Point mutations in a minibinder against pyridoxamine 5'-phosphate oxidase

The target is pyridoxamine 5'-phosphate oxidase from Microbacteriaceae.

Target sequence: MVLDPHERASVVAFLRDHGRGVVATVSPDGSPEAALVGLVALDDGSILFNAFASSRKVANLRVQPAIALVVGTSGDVTLQIEGTAALAPLDRRDALGEEFLRHAPGSRVHDEAIALIVVTPQWVRCYDASTAPSVSAEARWDRGILPSD

Starting minibinder: SKNLSKAEKRALLDEFAAKARAFERKNAGAKKLSEAAKKELTAILEELKRKTGLEGVKELDEVLEIFMDEWPGPDESLEDFLDAVEQIVMAHN

Folding the sequences together gives this model.
């Protein structure tokens, strides 16, 4: 499937093919902080990751929900995402945790010490350096509500 | 618990991190940790707990158990574990 930021299914497929990315969060003093995380893309374009609830990235997101992602750092095609992230709502956590386990079956995601984070993409950019000239495209996702069920 | 300065906690955490990174290199490629390996990492954390006076802090035990149980984990799982340990230690006296 060709990566196209206007086609949510293509972005989901790209995320699933890579399975990880760099996330950037904002510390309380405004500093950028980045970490490599495993990613699980949902059909609606939402992105899950988990981390220890006591980690800096989770502490940052509790205060400032802004997040950026970069996927494809080892190849000629790069996906950039900006949006917001929050802890999974309590009424959805069990279901989202089960979805996470379908893609990461060894995870302890349901453990209380693990925070499950839901990323809502708002802006998506694809850069493809595999051709000459290279191409880029971007789309706003914040104007449309992601397809639900 | 001990009343350590921030700099003293930093030095102990750096020592712990070095031992944990050496542990990861020693066990690289293992699909699960042996009981001997689990005992080794547990002893490393127990030494940090003794030096910081945090023997009663169950959260440290919990993050260790999860890290070992998920072994080999995602590519960055060691760094996530080290960050969690640091935040717990820095939050306690």
């Amino acid at each position: 499937m060709v990566l196209d930021p206007h086609e949510r299914a293509s972005v989901v497929a790209f995320l699933r093919d890579h399975g990880r990315g760099v996330v950037a969060t904002v510390s309380p003093d405004g500093s950028p902080e980045a970490a490599l995380v495993g990613l699980v893309a949902l059909d609606d374009g939402s992105i899950l990751f988990n981390a220890f609830a006591s980690s800096r990235k989770v502490a940052n997101l509790r205060v400032q929900p802004a997040i950026a992602l970069v996927v494809g750092t080892s190849g000629d095609v790069t996906l950039q995402i900006e949006g917001t992230a929050a802890l999974a709502p309590l009424d959805r956590r069990d279901a989202l945790g089960e979805e996470f386990l379908r893609h990461a079956p060894g995870s302890r995601v349901h453990d209380e010490a693990i925070a499950l984070i839901v990323v809502t993409p708002q802006w998506v950019r694809c850069y493809d350096a595999s051709t000459a000239p290279s191409v880029s495209a971007e789309a706003r996702w914040d104007r449309g509500i992601l397809p639900s069920d | 618990s001990k009343n350590l300065s921030k700099a003293e906690k930093r030095a102990l955490l750096d020592e712990f991190a070095a031992k944990a990174r050496a542990f990861e290199r020693k066990n690289a490629g293992a699909k699960k940790l042996s009981e001997a390996a689990k005992k080794e990492l547990t002893a490393i954390l127990e030494e940090l707990k003794r030096k910081t006076g945090l023997e009663g802090v169950k959260e440290l035990d919990e993050v260790l158990e999860i890290f070992m149980d998920e072994w080999p984990g995602p590519d960055e799982s060691l760094e996530d574990f080290l960050d969690a340990v640091e935040q717990i230690v820095m939050a306690h006296n």

All structures and binding effects described here are computed predictions, and none has been measured in a laboratory.

1. E65Y, in binder helix 3, underperforms the starting design in silico. Binder Glu65 only grazes target Arg108, and the tyrosine variant cannot be placed reliably on the target. Losing a negative charge near the arginine may matter, but so faint a contact explains little.

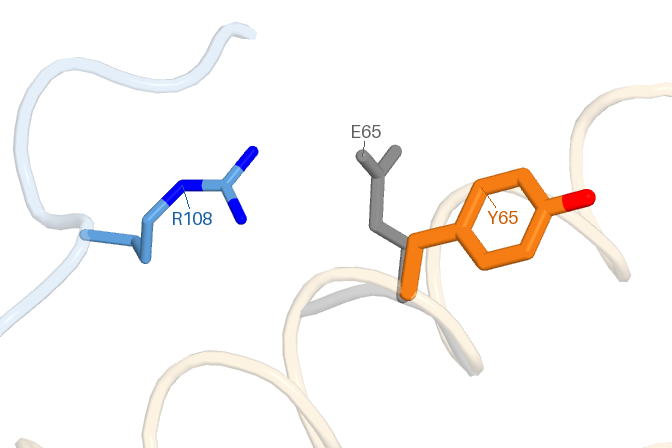
E65Y near target Arg108, with the variant laid onto the earlier design's pose, the old side chain in gray, the new one in orange and the target in blue. Only one of the repeated predictions is pictured each time, with dashes for its possible hydrogen bonds; the text counts only contacts that most of the models share.

2. D80S, in helix 4, is predicted to impair binding. Binder Asp80 lies against target Phe52, hydrogen-bonds to its backbone and forms a salt bridge with target Lys57. The variant's binding geometry is uncertain, but a short, neutral serine could not keep that ion pair.

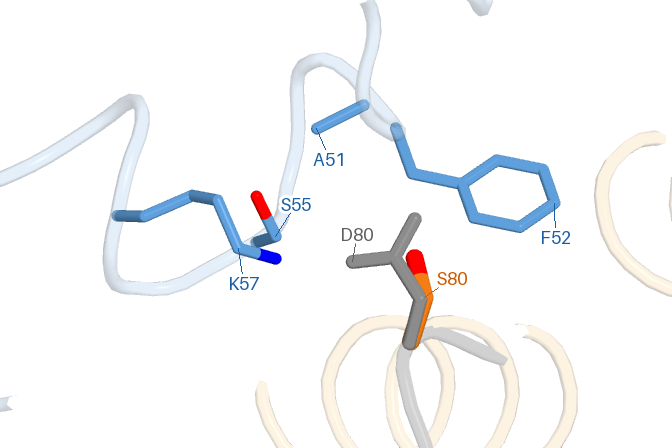
D80S with target Ala51, Phe52, Ser55 and Lys57, the variant laid onto the earlier design's pose.

3. D69Y, in helix 3, is inferior to the starting design by the score. Binder Asp69 rests on target Arg108 and pairs with its charge. No dependable arrangement emerges with tyrosine, so the loss of this salt bridge is only a likely cause.

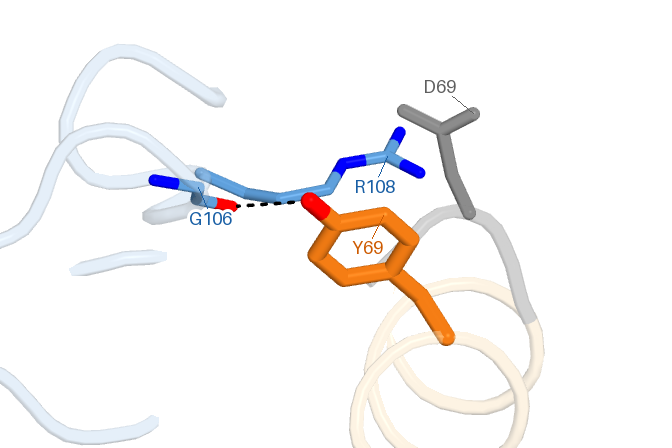
D69Y beside target Gly106 and Arg108.

4. With E62R in helix 3, the variant outperforms the starting design in silico and becomes the current lead. Binder Glu62 has no lasting contact with the target, whereas Arg62 forms a salt bridge to Asp111 in a target loop. This attraction seems to outweigh repulsion from nearby target Arg108.

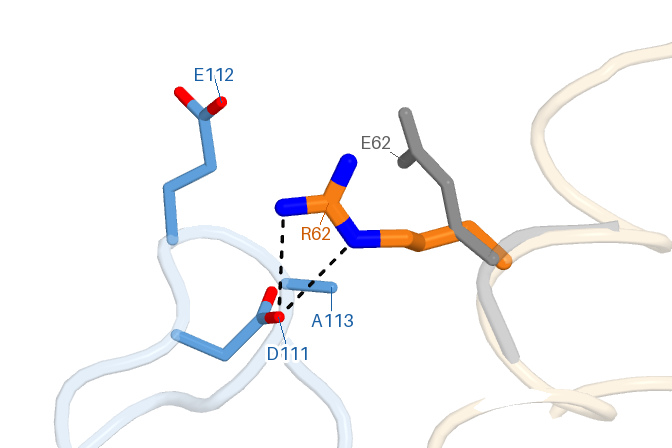
E62R with target Asp111, Glu112 and Ala113.

5. Q87D, in helix 4, is far inferior to the current lead by the score. Binder Gln87 lies along target Ser54, Ser55 and Arg56, while the aspartate variant yields no reliable model of the complex. The shorter, charged side chain may be unable to cover this stretch.

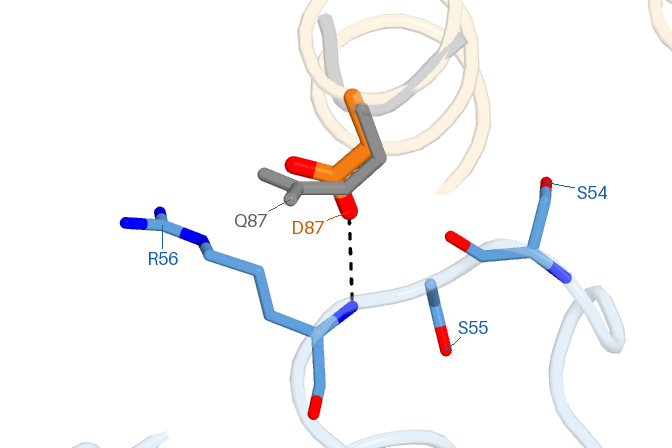
Q87D beside target Ser54, Ser55 and Arg56.

6. E76H, in the loop between helices 3 and 4, is predicted to improve binding greatly and joins E62R in the current lead. Binder Glu76 contacts target Leu36 and Val37 and hydrogen-bonds to the backbone of target Gly38. His76 instead sits against target Asn50, Ala51 and Phe52, with a hydrogen bond to Asn50. A ring that can both pack and hydrogen-bond plausibly suits this partly polar, partly aromatic strand. Elsewhere, binder Glu65 gains a salt bridge to target Arg108 and binder Pro74 meets target Arg20, while the salt bridges from binder Asp75 and Glu86 to target Arg20 and Arg56, respectively, disappear.

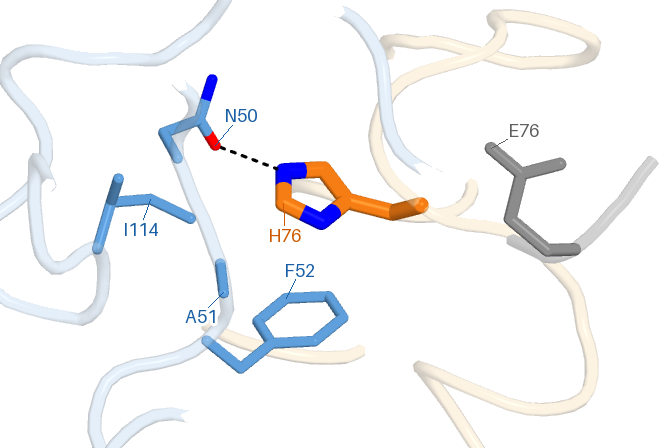
E76H with target Asn50, Ala51, Phe52 and Ile114, the old binder laid onto the new pose.

7. V63F, in helix 3, underperforms the current lead in silico by a wide margin. Binder Val63 touches target Phe52. Phenylalanine keeps that contact and reaches target Ser54 and Ala113, and binder Phe81 also meets target Phe52. These added contacts do not explain the decline, though the ring may be too bulky here.

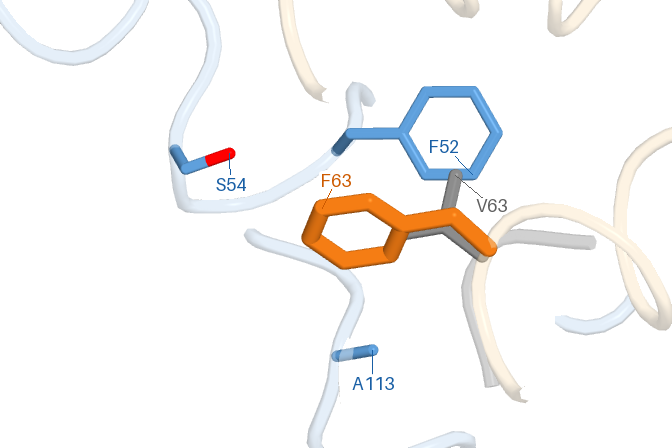
V63F among target Phe52, Ser54 and Ala113.

8. V63I, at the same site, is superior by the score and is carried into the current lead alongside E62R and E76H. Like valine, isoleucine contacts only target Phe52. Its one extra carbon probably fills the space beside that ring more snugly, without the bulk of phenylalanine.

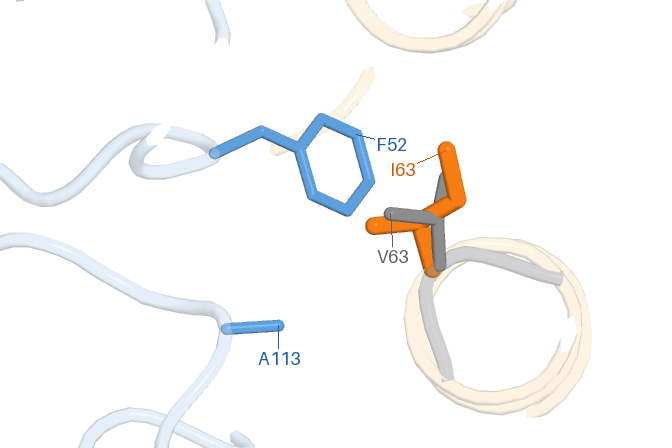
V63I with target Phe52 and Ala113.

9. A84M, in helix 4, is predicted to impair binding severely. Binder Ala84 sits against target Phe52, and methionine extends to target Ser54 and Ser55 as well. Although binder Asp69 gains packing against target Arg108, binder His76 loses its packing against target Asn50. Binder Asp83 also gives up its contact with target Ser55 and its hydrogen bond to the backbone of target Arg56. The longer side chain appears to push its neighbours out of place.

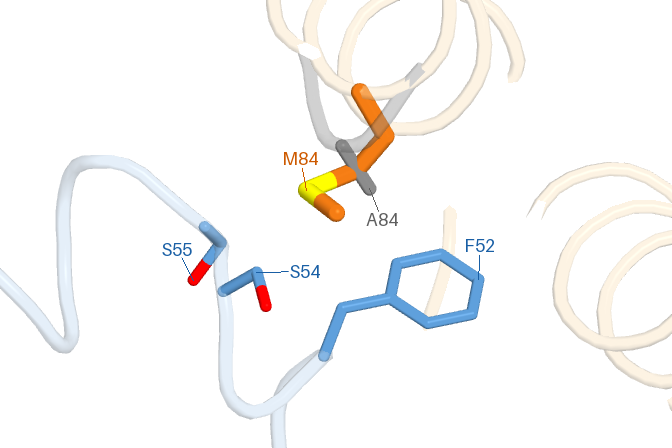
A84M beside target Phe52, Ser54 and Ser55.

10. The helix 3 mutation E70L underperforms the current lead in silico. Binder Glu70 lies against target Ser107 and Arg108 and hydrogen-bonds to the arginine's backbone, whereas leucine retains only the packing with Arg108. Binder Asp75 gains contact with target Arg20, and binder His76 loses target Ala51. The missing hydrogen bond is the likeliest cost.

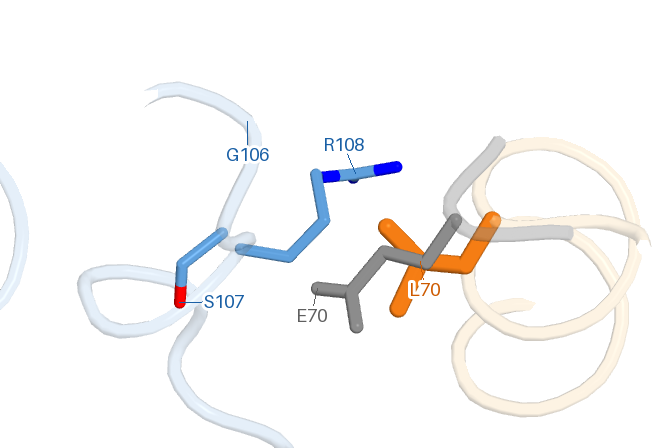
E70L with target Gly106, Ser107 and Arg108.

11. I88V, in helix 4, is about level with the current lead by the score and is not retained. Binder Ile88 rests on target Ser54, which the shorter valine hardly reaches. That serine loses a hydrogen bond to binder Glu59 but gains one to the backbone of binder Ala84, perhaps in compensation.

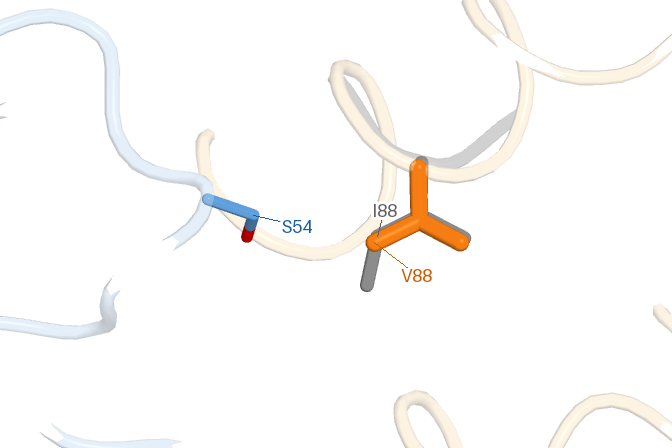
I88V next to target Ser54.

12. With Q87G in helix 4, the variant is inferior to the current lead by the score. Where binder Gln87 covers target Ser54 through Arg56, glycine merely brushes Ser54. The serine again trades its hydrogen bond with binder Glu59 for one with the backbone of binder Ala84, and binder His76 loses packing against target Asn50. The glutamine side chain thus seems to supply useful contact surface.

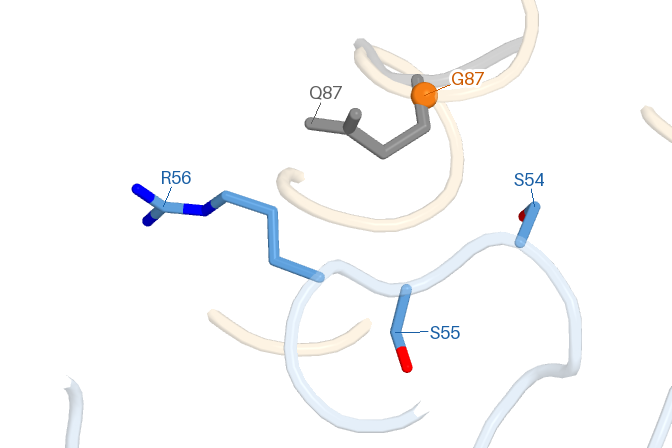
Q87G with target Ser54, Ser55 and Arg56.

13. The loop mutation P74K leaves predicted binding essentially unchanged, and the current lead stands. Both proline and lysine lie against target Arg20, and the backbone of binder Lys74 adds hydrogen bonds to that arginine and to the backbone of target Gly38. Greater loop flexibility, or a positive charge near the arginine, may offset these bonds.

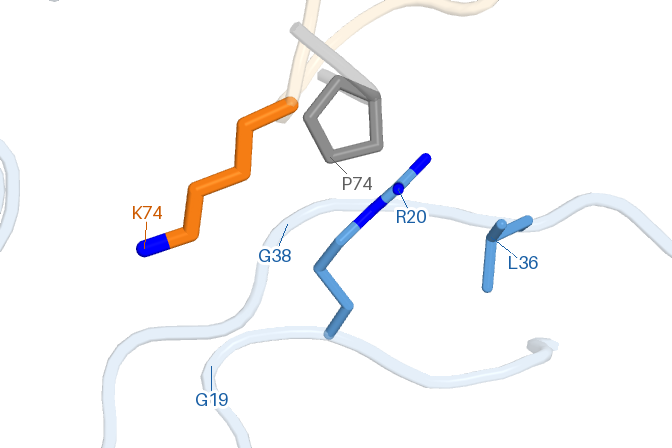
P74K among target Gly19, Arg20, Leu36 and Gly38.

14. E59H, in helix 3, is predicted to impair binding relative to the current lead. Binder Glu59 hydrogen-bonds to target Ser54, whereas histidine only skims target Ser54 and Ala113. New hydrogen bonds link binder Asp75 to target Ser107 and the backbone of binder Ala84 to target Ser54, while binder His76 loses packing against target Asn50. Since I88V loses the same Glu59 bond without penalty, that loss alone may not explain the result.

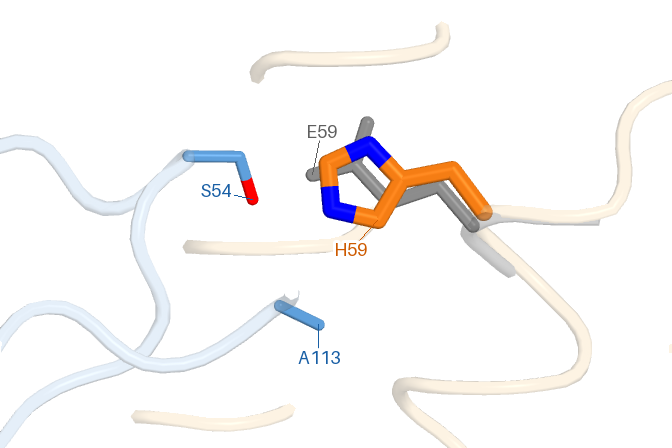
E59H near target Ser54 and Ala113.

15. Q87D, now made in a lead that also carries E76H and V63I, again underperforms heavily in silico. Of the target residues that glutamine covers, aspartate keeps only Ser54. Binder Glu59 and Asp83 lose their hydrogen bonds to target Ser54 and the backbone of target Arg56, respectively, and Asp83 also leaves target Ser55. Because glycine costs less, shortening is probably only part of the cause, and the added charge may repel binder Asp83, one helical turn away.

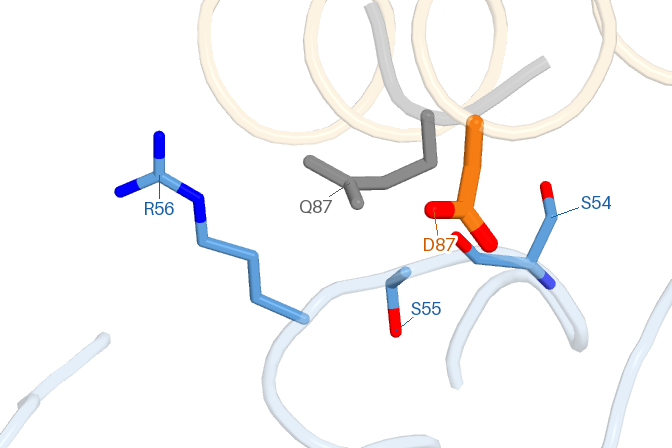
Q87D alongside target Ser54, Ser55 and Arg56.

The best design overall is E62R/V63I/E76H. It is far superior to the starting design by the score, and its interface is modelled with confidence.

Final sequence: SKNLSKAEKRALLDEFAAKARAFERKNAGAKKLSEAAKKELTAILEELKRKTGLEGVKELDRILEIFMDEWPGPDHSLEDFLDAVEQIVMAHN

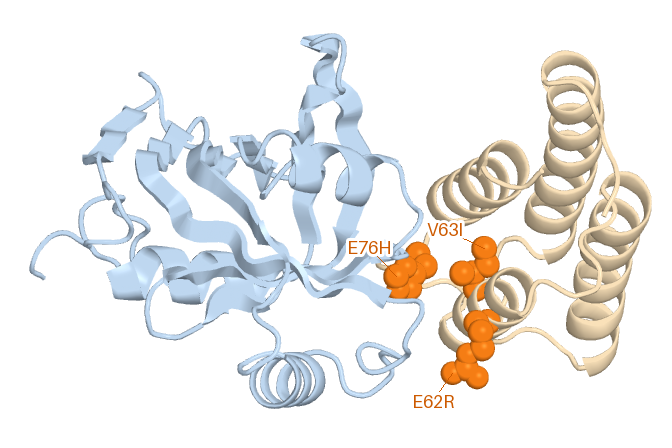
The final complex, with the target in pale blue, the binder in pale orange and the E62R/V63I/E76H side chains as orange spheres.

The predictions favor a binder that surrounds target Phe52 with closely fitting nonpolar side chains, here binder Ile63, Ile66, Phe81 and Ala84. Size matters: isoleucine is preferred to valine at binder position 63, while phenylalanine there and methionine at 84 are strongly disfavored. Histidine at binder position 76, which engages target Asn50 and Phe52 together, brings the largest predicted gain.

Around this core, the predictions favor matched polar partners. Aspartates at binder positions 69, 80 and 83 pair with target Arg108, Lys57 and Arg56, respectively. Binder Glu70 bonds to the backbone of target Arg108, binder Glu59 bonds to target Ser54, and binder Gln87 spans target Ser54 through Arg56. Arginine is preferred to glutamate at binder position 62, although its salt bridge to target Asp111 is not a steady feature of the final model. Binder positions 74 and 88 tolerate the substitutions tried. The changes to avoid are large side chains crowding target Phe52, replacement of the acids facing target Arg108 and Lys57, and a shorter residue, especially an acidic one, at binder position 87.